# Mutating a nanobody against a DUF4440 domain-containing protein

The target is a DUF4440 domain-containing protein from Alphaproteobacteria.

Target sequence: MSFTDRALAEIDGLHRVLQRWFRAEGERDPALVLAHFDPGYTMITTAGTLLTLDVFRAALPGFWGSRPGLVMEIGRETVIHASPGSAVLTYTERQHLNGAVTDRFSTVLMLDRGEAGPAWRHLQETMIA

Starting nanobody, numbered sequentially along the chain: QVQLVETGGGLVQAGGSLRLSCAASGNNVSRFLFGWFRQAPGKQRELVAAIDHNEDIDYADSVKGRFTISRDNTKGSVYLQMNSLKPEDTAVYYCAALDFNSPQFFSQYWGRGTQVTVSS

Computed backbone of the complex, before any changes:
Amino acid sequence: MSFTDRALAEIDGLHRVLQRWFRAEGERDPALVLAHFDPGYTMITTAGTLLTLDVFRAALPGFWGSRPGLVMEIGRETVIHASPGSAVLTYTERQHLNGAVTDRFSTVLMLDRGEAGPAWRHLQETMIA
Amino acid sequence: QVQLVETGGGLVQAGGSLRLSCAASGNNVSRFLFGWFRQAPGKQRELVAAIDHNEDIDYADSVKGRFTISRDNTKGSVYLQMNSLKPEDTAVYYCAALDFNSPQFFSQYWGRGTQVTVSS
């Protein structure tokens, strides 16, 4: 599979890992989540705040089981730019939690790590009204 | 509003010990996750230790067995006991608090940092 094919698949792959974490399912090992990220990972949240990987790591235990029944549905994965070693992708995410539905449209920069799989380098999420 | 003030930094010889303290002010400090982070010159900031409201603890591999994080919710204080210090522990140490006050995100608050210097 090409890097861009793997990057497209990685979007849903990480969200399966995150969904299990938020639901307290499977192994409670932060390394399983953190392995998906480049050490320089940053995120702009839907609140417009900057999140760095070290803070995300600190927050992970607090997220374990914090959203029981959470469903994350990924769609419309699209490569909008690719270069040797990196790609920019967009996707939608519908979350179901406690009878509420929210939607996001997101942009991600991923880096190619060969057999280690794509690494999330930067993410920006935008809430869809 | 949350304020965090670190104390206890300083110069210490390798093999020595220091105890960092972080005083947190604000409402509902007992629900915060607290963390100690450090940044050496020219290096990326890293998590050293974190303790959540249930007192579940996460340590960086480089400090396991040498550092101990603890909290006192009555005083609103967080501590980092640093033993068997090495020159590579030299950094500015920052206290941070994460307040999970929203289902979508958390607020983060940072102290100004305290310098720890470990001489060989």

Every structure and effect described here is computed, and none comes from measurement.

## CDR3 and its neighbours

Trial 1 changes the binder's CDR3: L to Y at position 98, F to L at 100 and Q to R at 104. L98 rests on target V55, A58 and A59, F100 on target A59 and F63, and Q104 grazes target R67. Provided these mutations are present, the binder's hold is predicted to tighten, and this design becomes the reference, the best so far and the base for further mutations.

The pose shifts. Y98 now lies on target L51 and V55, L100 keeps its position's packing and adds a backbone hydrogen bond to target R67, and R104 meets target A47 and makes a backbone hydrogen bond to T46. The loop probably sits better, though no single mutation can take the credit.

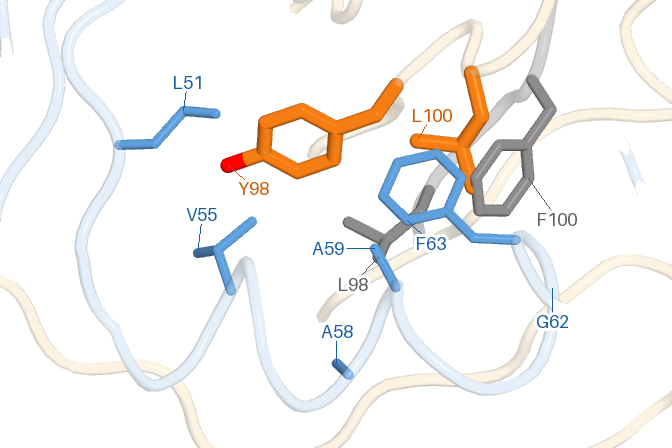
L to Y at 98 and F to L at 100 (old side chains gray, new orange), with target L51, V55, A59 and F63 in blue. In every panel, a dashed line is a polar contact in that particular model; the text follows the consensus of the predictions, so the two can differ.

Trial 2 makes Y to V at position 98, L to Y at 100 and F to L at 106. Y98 and L100 sit as just described, while F106 lies against target T45, L51, A59 and F63, with a backbone hydrogen bond to T49. This yields a binder predicted to grip far less firmly than the reference. Y100 adds contact with target G62, but V98 only skims target V55 and L106 has no lasting contact. The smaller side chains likely leave a hydrophobic patch uncovered.

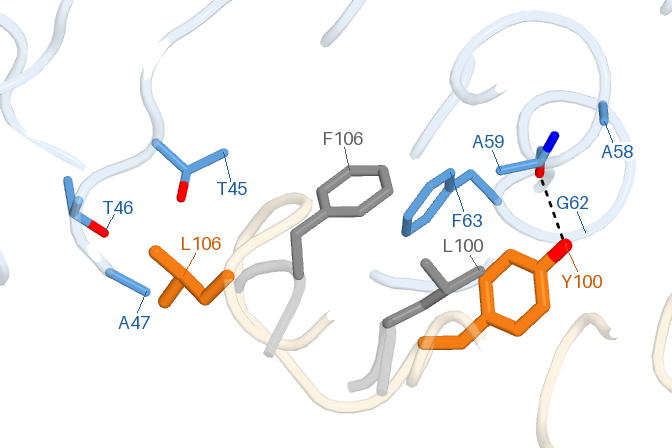
F to L at 106 and L to Y at 100, near target T45, A59, G62 and F63.

Trial 3 makes A to G at position 50, R to K at 104 and F to T at 105. A50 grazes target A58, R104 meets target T46 and A47, and F105 leans on target F63 and R67. The variant's affinity is estimated to be lower than the reference's. K104 keeps its partners, but G50 loses contact and T105 only brushes the target. Lost packing or a more flexible backbone may be responsible.

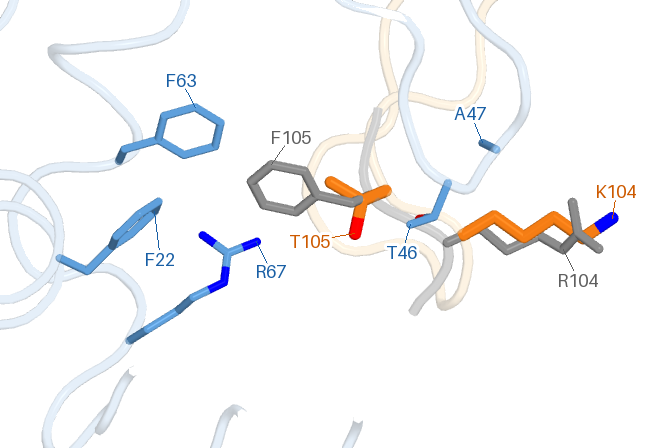
F to T at 105 and R to K at 104, near target T46, A47, F63 and R67.

Trial 4 makes D to S at position 52, Y to G at 98 and F to L at 106. D52 hydrogen-bonds to the backbone of target G62, while Y98 and F106 share target L51. Under these mutations, predicted affinity goes down sharply. No reliable pose emerges, so blaming the removal of both rings is only an inference.

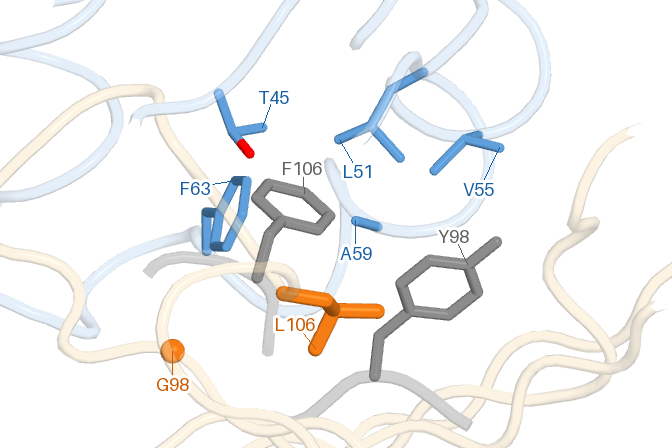
F to L at 106 and Y to G at 98, with target T45, L51, V55 and F63.

Trial 5 makes D to L at position 52, Y to W at 98 and F to L at 105. D52 bonds to target G62, Y98 covers target L51 and V55, and F105 touches target F63 and R67. With these in place, the hold is expected to loosen. L52 rests on target P61 and G62, but its side chain cannot hydrogen-bond. W98 misses target L51, and L105 makes only glancing contact. A bigger ring at 98 apparently does not guarantee better coverage.

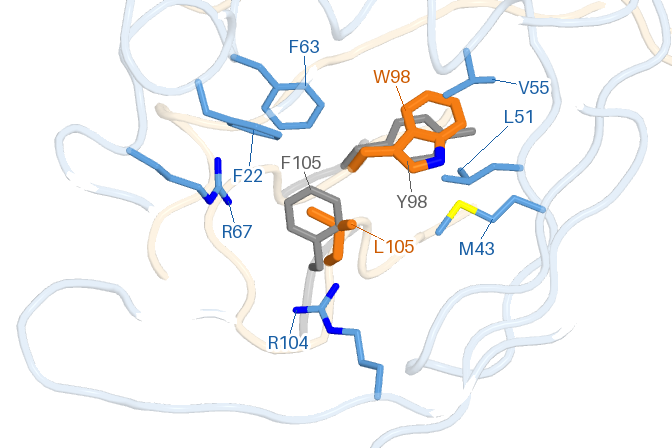
F to L at 105 and Y to W at 98, near target L51, V55, F63 and R67.

## Along the target helix, D54 to F63

Trial 6 makes L to K at position 33, N to G at 101 and F to Q at 106. L33 sits on target A58 and A59, N101 grazes target R67, and F106 spans target T45, L51, A59 and F63. The result is a binder modelled to grip far less firmly than the reference. Its placement is uncertain, but lysine and glutamine are plausibly costly to bury against this largely nonpolar surface.

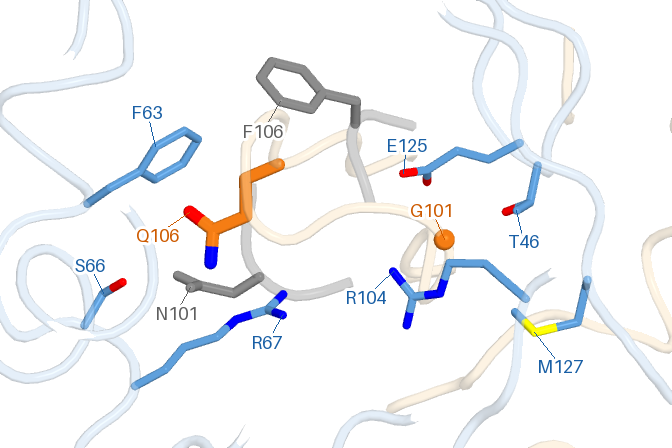
F to Q at 106 and N to G at 101, with target T46, F63 and R67.

Trial 7 makes D to Y at position 56, Y to D at 98 and F to Y at 106. D56 touches target P61, while Y98 and F106 cover the patch around target L51. Affinity is estimated to be far below the reference's. There is no trustworthy pose to inspect, though a carboxylate facing target L51 and V55 is a reasonable suspect.

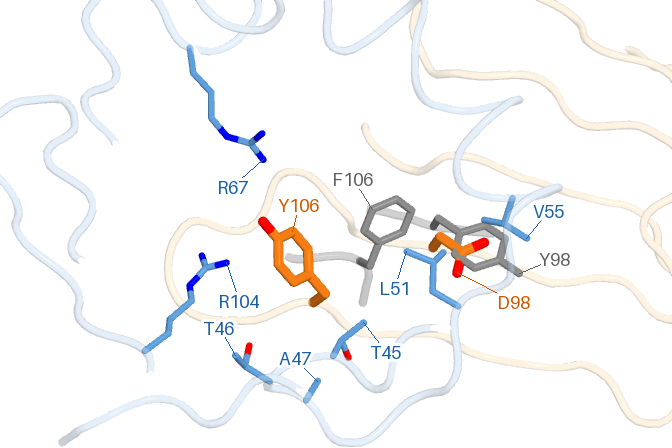
F to Y at 106 and Y to D at 98, with target T45, L51 and V55.

Trial 8 makes F to Y at position 34, D to N at 56 and D to Y at 58. F34 has no stable contact, D56 touches target P61, and D58 rests on target A58 and forms a salt bridge with target R57. Under these mutations, predicted affinity goes up, and the variant becomes the reference.

Y34 still makes no stable contact, and N56 stays on target P61. Y58 gives up the salt bridge and lies across target D54, R57 and A58. Broad packing may be worth more than an ion pair that competes with water, although the other mutations could contribute.

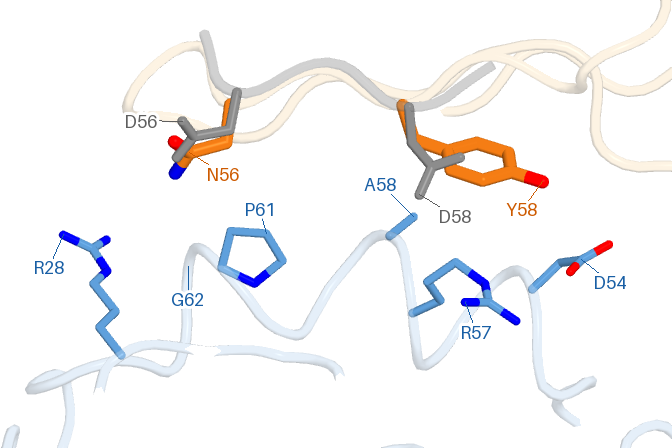
D to Y at 58 and D to N at 56, near target D54, R57, A58 and P61.

## CDR3 beside target T45 and R67

Trial 9 makes D to S at position 52, Y to F at 98 and F to S at 105. In this reference D52 bonds to target G62 and Y98 touches target T49, L51 and V55. F105 lies on target M43, T45 and F63, with backbone hydrogen bonds to T45 and T46. Provided these mutations are present, the hold is predicted to loosen greatly. Both serines make only faint contact and F98 keeps just target V55, so the damage may be spread over several sites.

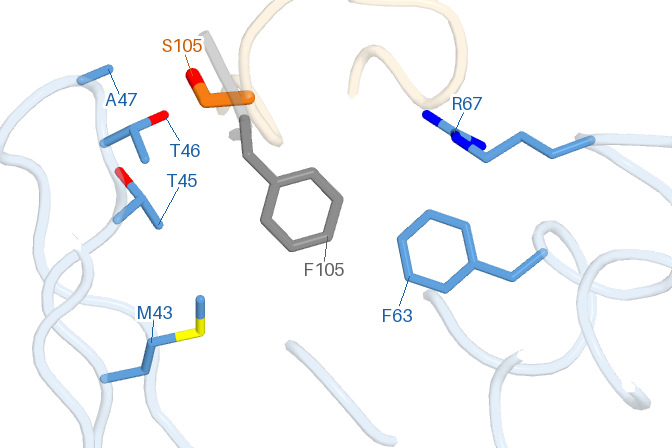
F to S at 105, near target M43, T45, T46 and F63.

Trial 10 makes S to A at position 102, P to T at 103 and F to P at 105. S102 has no lasting contact, P103 grazes target M127, and F105 lies on target M43, T45 and F63. This yields a binder predicted to grip more firmly, and it takes over as the reference.

A102 now rests on target R67, T103 still grazes target M127, and P105 only brushes the surface. These contacts hardly explain the gain. Proline restricts the backbone, so moving it along the loop may favor the bound shape.

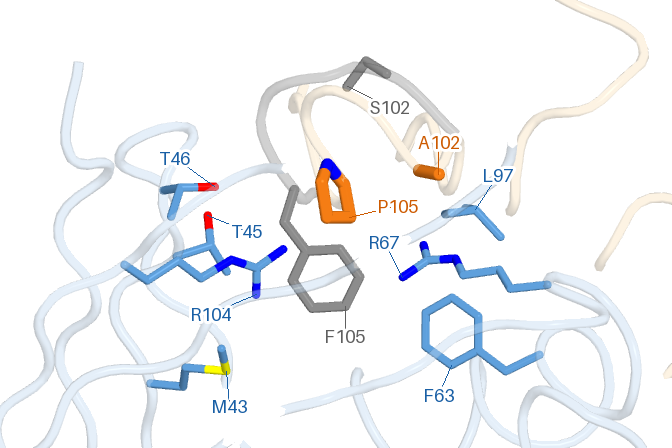
F to P at 105 and S to A at 102, near target M43, T45, F63 and R67.

Trial 11 makes Y to V at position 98, A to D at 102 and F to Y at 106. Y98 covers target L51 and V55, A102 touches target R67, and F106 spans target T45, L51, A59 and F63. The variant's estimated affinity is much lower than the reference's. D102 makes a backbone hydrogen bond to target R67, but V98 loses contact, and Y106 loses target A59 and the bond to T49. Valine is probably too short, and the added hydroxyl may displace the ring.

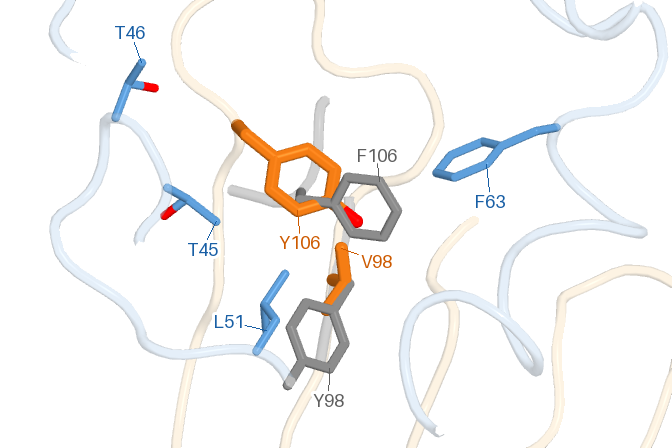
F to Y at 106 and Y to V at 98, with the old binder laid onto the new pose, near target T45, L51 and F63.

## The CDRs across the helix and strands

Trial 12 makes L to I at position 33, D to S at 52 and Y to F at 58. L33 sits on target A58 and A59, D52 bonds to target G62, and Y58 covers target D54, R57 and A58. Under these mutations, computed affinity falls steeply. Without a dependable pose, contacts cannot explain why. Isoleucine's branching or serine's shorter reach might upset a close fit.

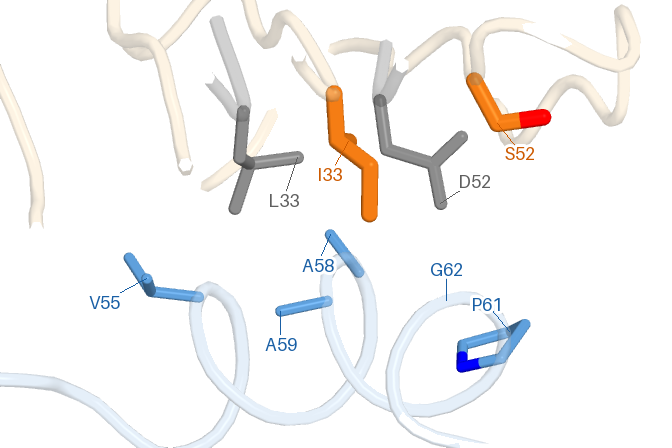
L to I at 33 and D to S at 52, with target A58, A59 and G62.

Trial 13 makes D to N at position 52, F to A at 106 and Q to D at 108. D52 bonds to target G62, F106 spans target T45, L51, A59 and F63, and Q108 leans on target T49. With these present, the hold is expected to loosen greatly. D108 gains hydrogen bonds to target T49, but N52 loses its bond and A106 reaches only target T45. The new polar contacts seem unable to repay those losses.

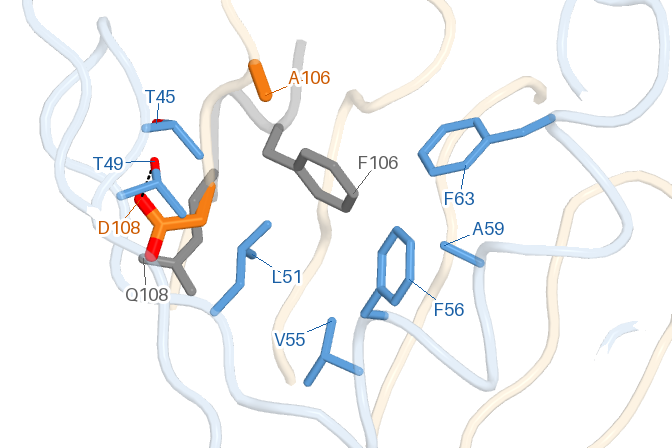
F to A at 106 and Q to D at 108, near target T45, T49, L51 and F63.

Trial 14 makes Y to I at position 58, R to G at 104 and F to Y at 106. Y58 covers target D54, R57 and A58, the binder's R104 now only grazes target T46 and A47, and F106 occupies its usual patch. This gives a binder predicted to grip far less firmly than the reference. I58 keeps only target A58, and G104 has no stable contact. Y106 hydrogen-bonds to target R67 but leaves L51, A59 and T49, again suggesting that tyrosine seats differently from phenylalanine.

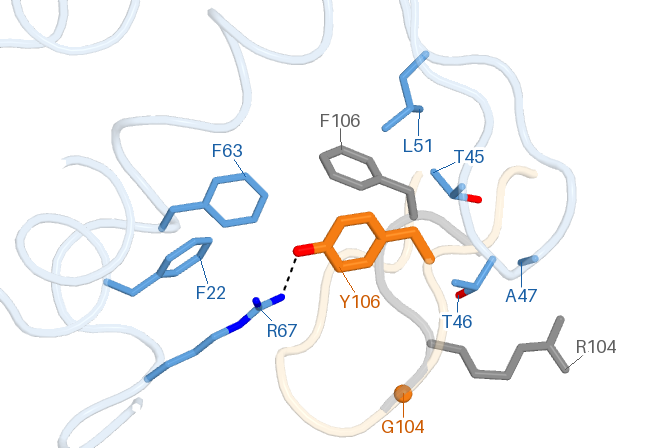
F to Y at 106 and R to G at 104, near target T45, L51, F63 and R67.

Trial 15 makes L to V at position 33, D to N at 52 and N to L at 101. L33 sits on target A58 and A59, D52 bonds to target G62, and N101 now has a backbone hydrogen bond to target R67. Affinity is estimated to be far lower than the reference's. No clear pose results, so weaker anchoring on the helix is only a guess.

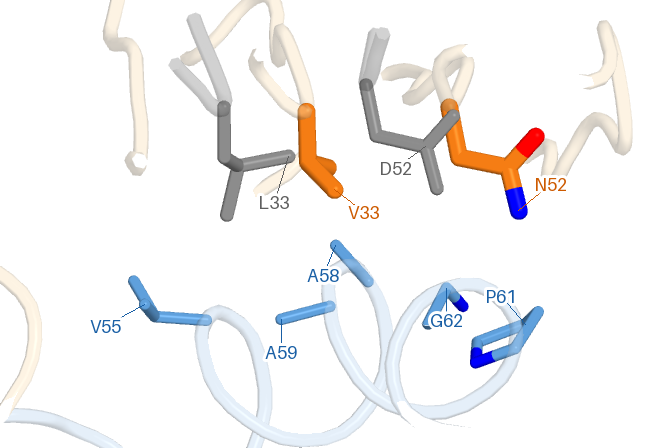
L to V at 33 and D to N at 52, with target A58, A59 and G62.

Trial 16 makes L to D at position 33, P to N at 105 and F to L at 106. L33 and F106 share target A59, while P105 brushes the region around target T45 and R67. Under these mutations, predicted affinity drops sharply. The pose is unresolved, but a charge against alanines, a freer loop and a missing ring could each hurt.

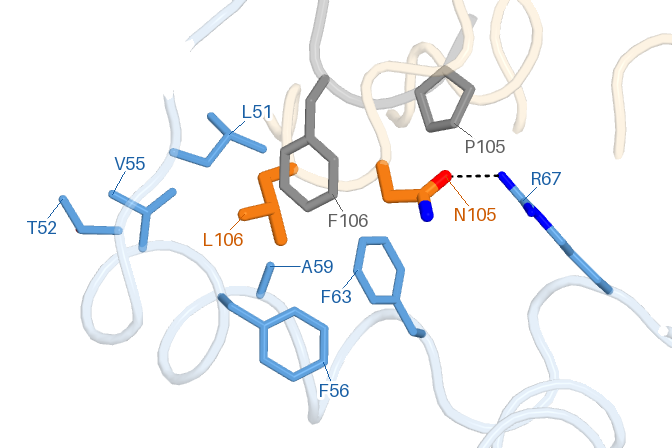
F to L at 106 and P to N at 105, with target L51, A59, F63 and R67.

## The whole interface

The best design comes from trial 10 and carries the mutations of trials 1, 8 and 10. It is predicted to bind far better than the start, with a confidently modelled interface.

Final sequence: QVQLVETGGGLVQAGGSLRLSCAASGNNVSRFLYGWFRQAPGKQRELVAAIDHNENIYYADSVKGRFTISRDNTKGSVYLQMNSLKPEDTAVYYCAAYDLNATRPFSQYWGRGTQVTVSS

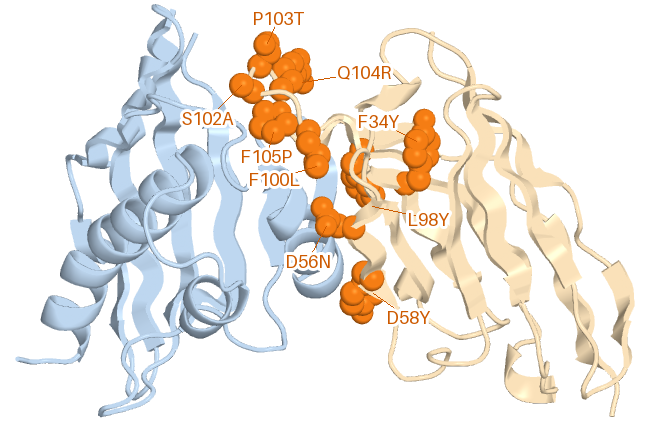
The final complex, with the target pale blue, the binder pale orange and side chains that differ from the start as orange spheres.

The predictions favor a binder that covers the target's hydrophobic patch, with F106 on target T45, L51, A59 and F63, Y98 on target L51 and V55, and L33 on target A58 and A59. Along the helix they favor a broad aromatic side chain at binder position 58 and aspartate at 52, beside target G62. In CDR3 they favor leucine at 100 on target A59 and F63, with N101 and a small A102 against target R67. Position 105 can do without an aromatic ring, at least as proline alongside A102 and T103.

They disfavor shrinking binder position 98, putting charge at 33 or 98, and replacing L33, D52 or F106, even with close relatives. Every trial combines mutations, so each of these preferences is inferred from recurring patterns.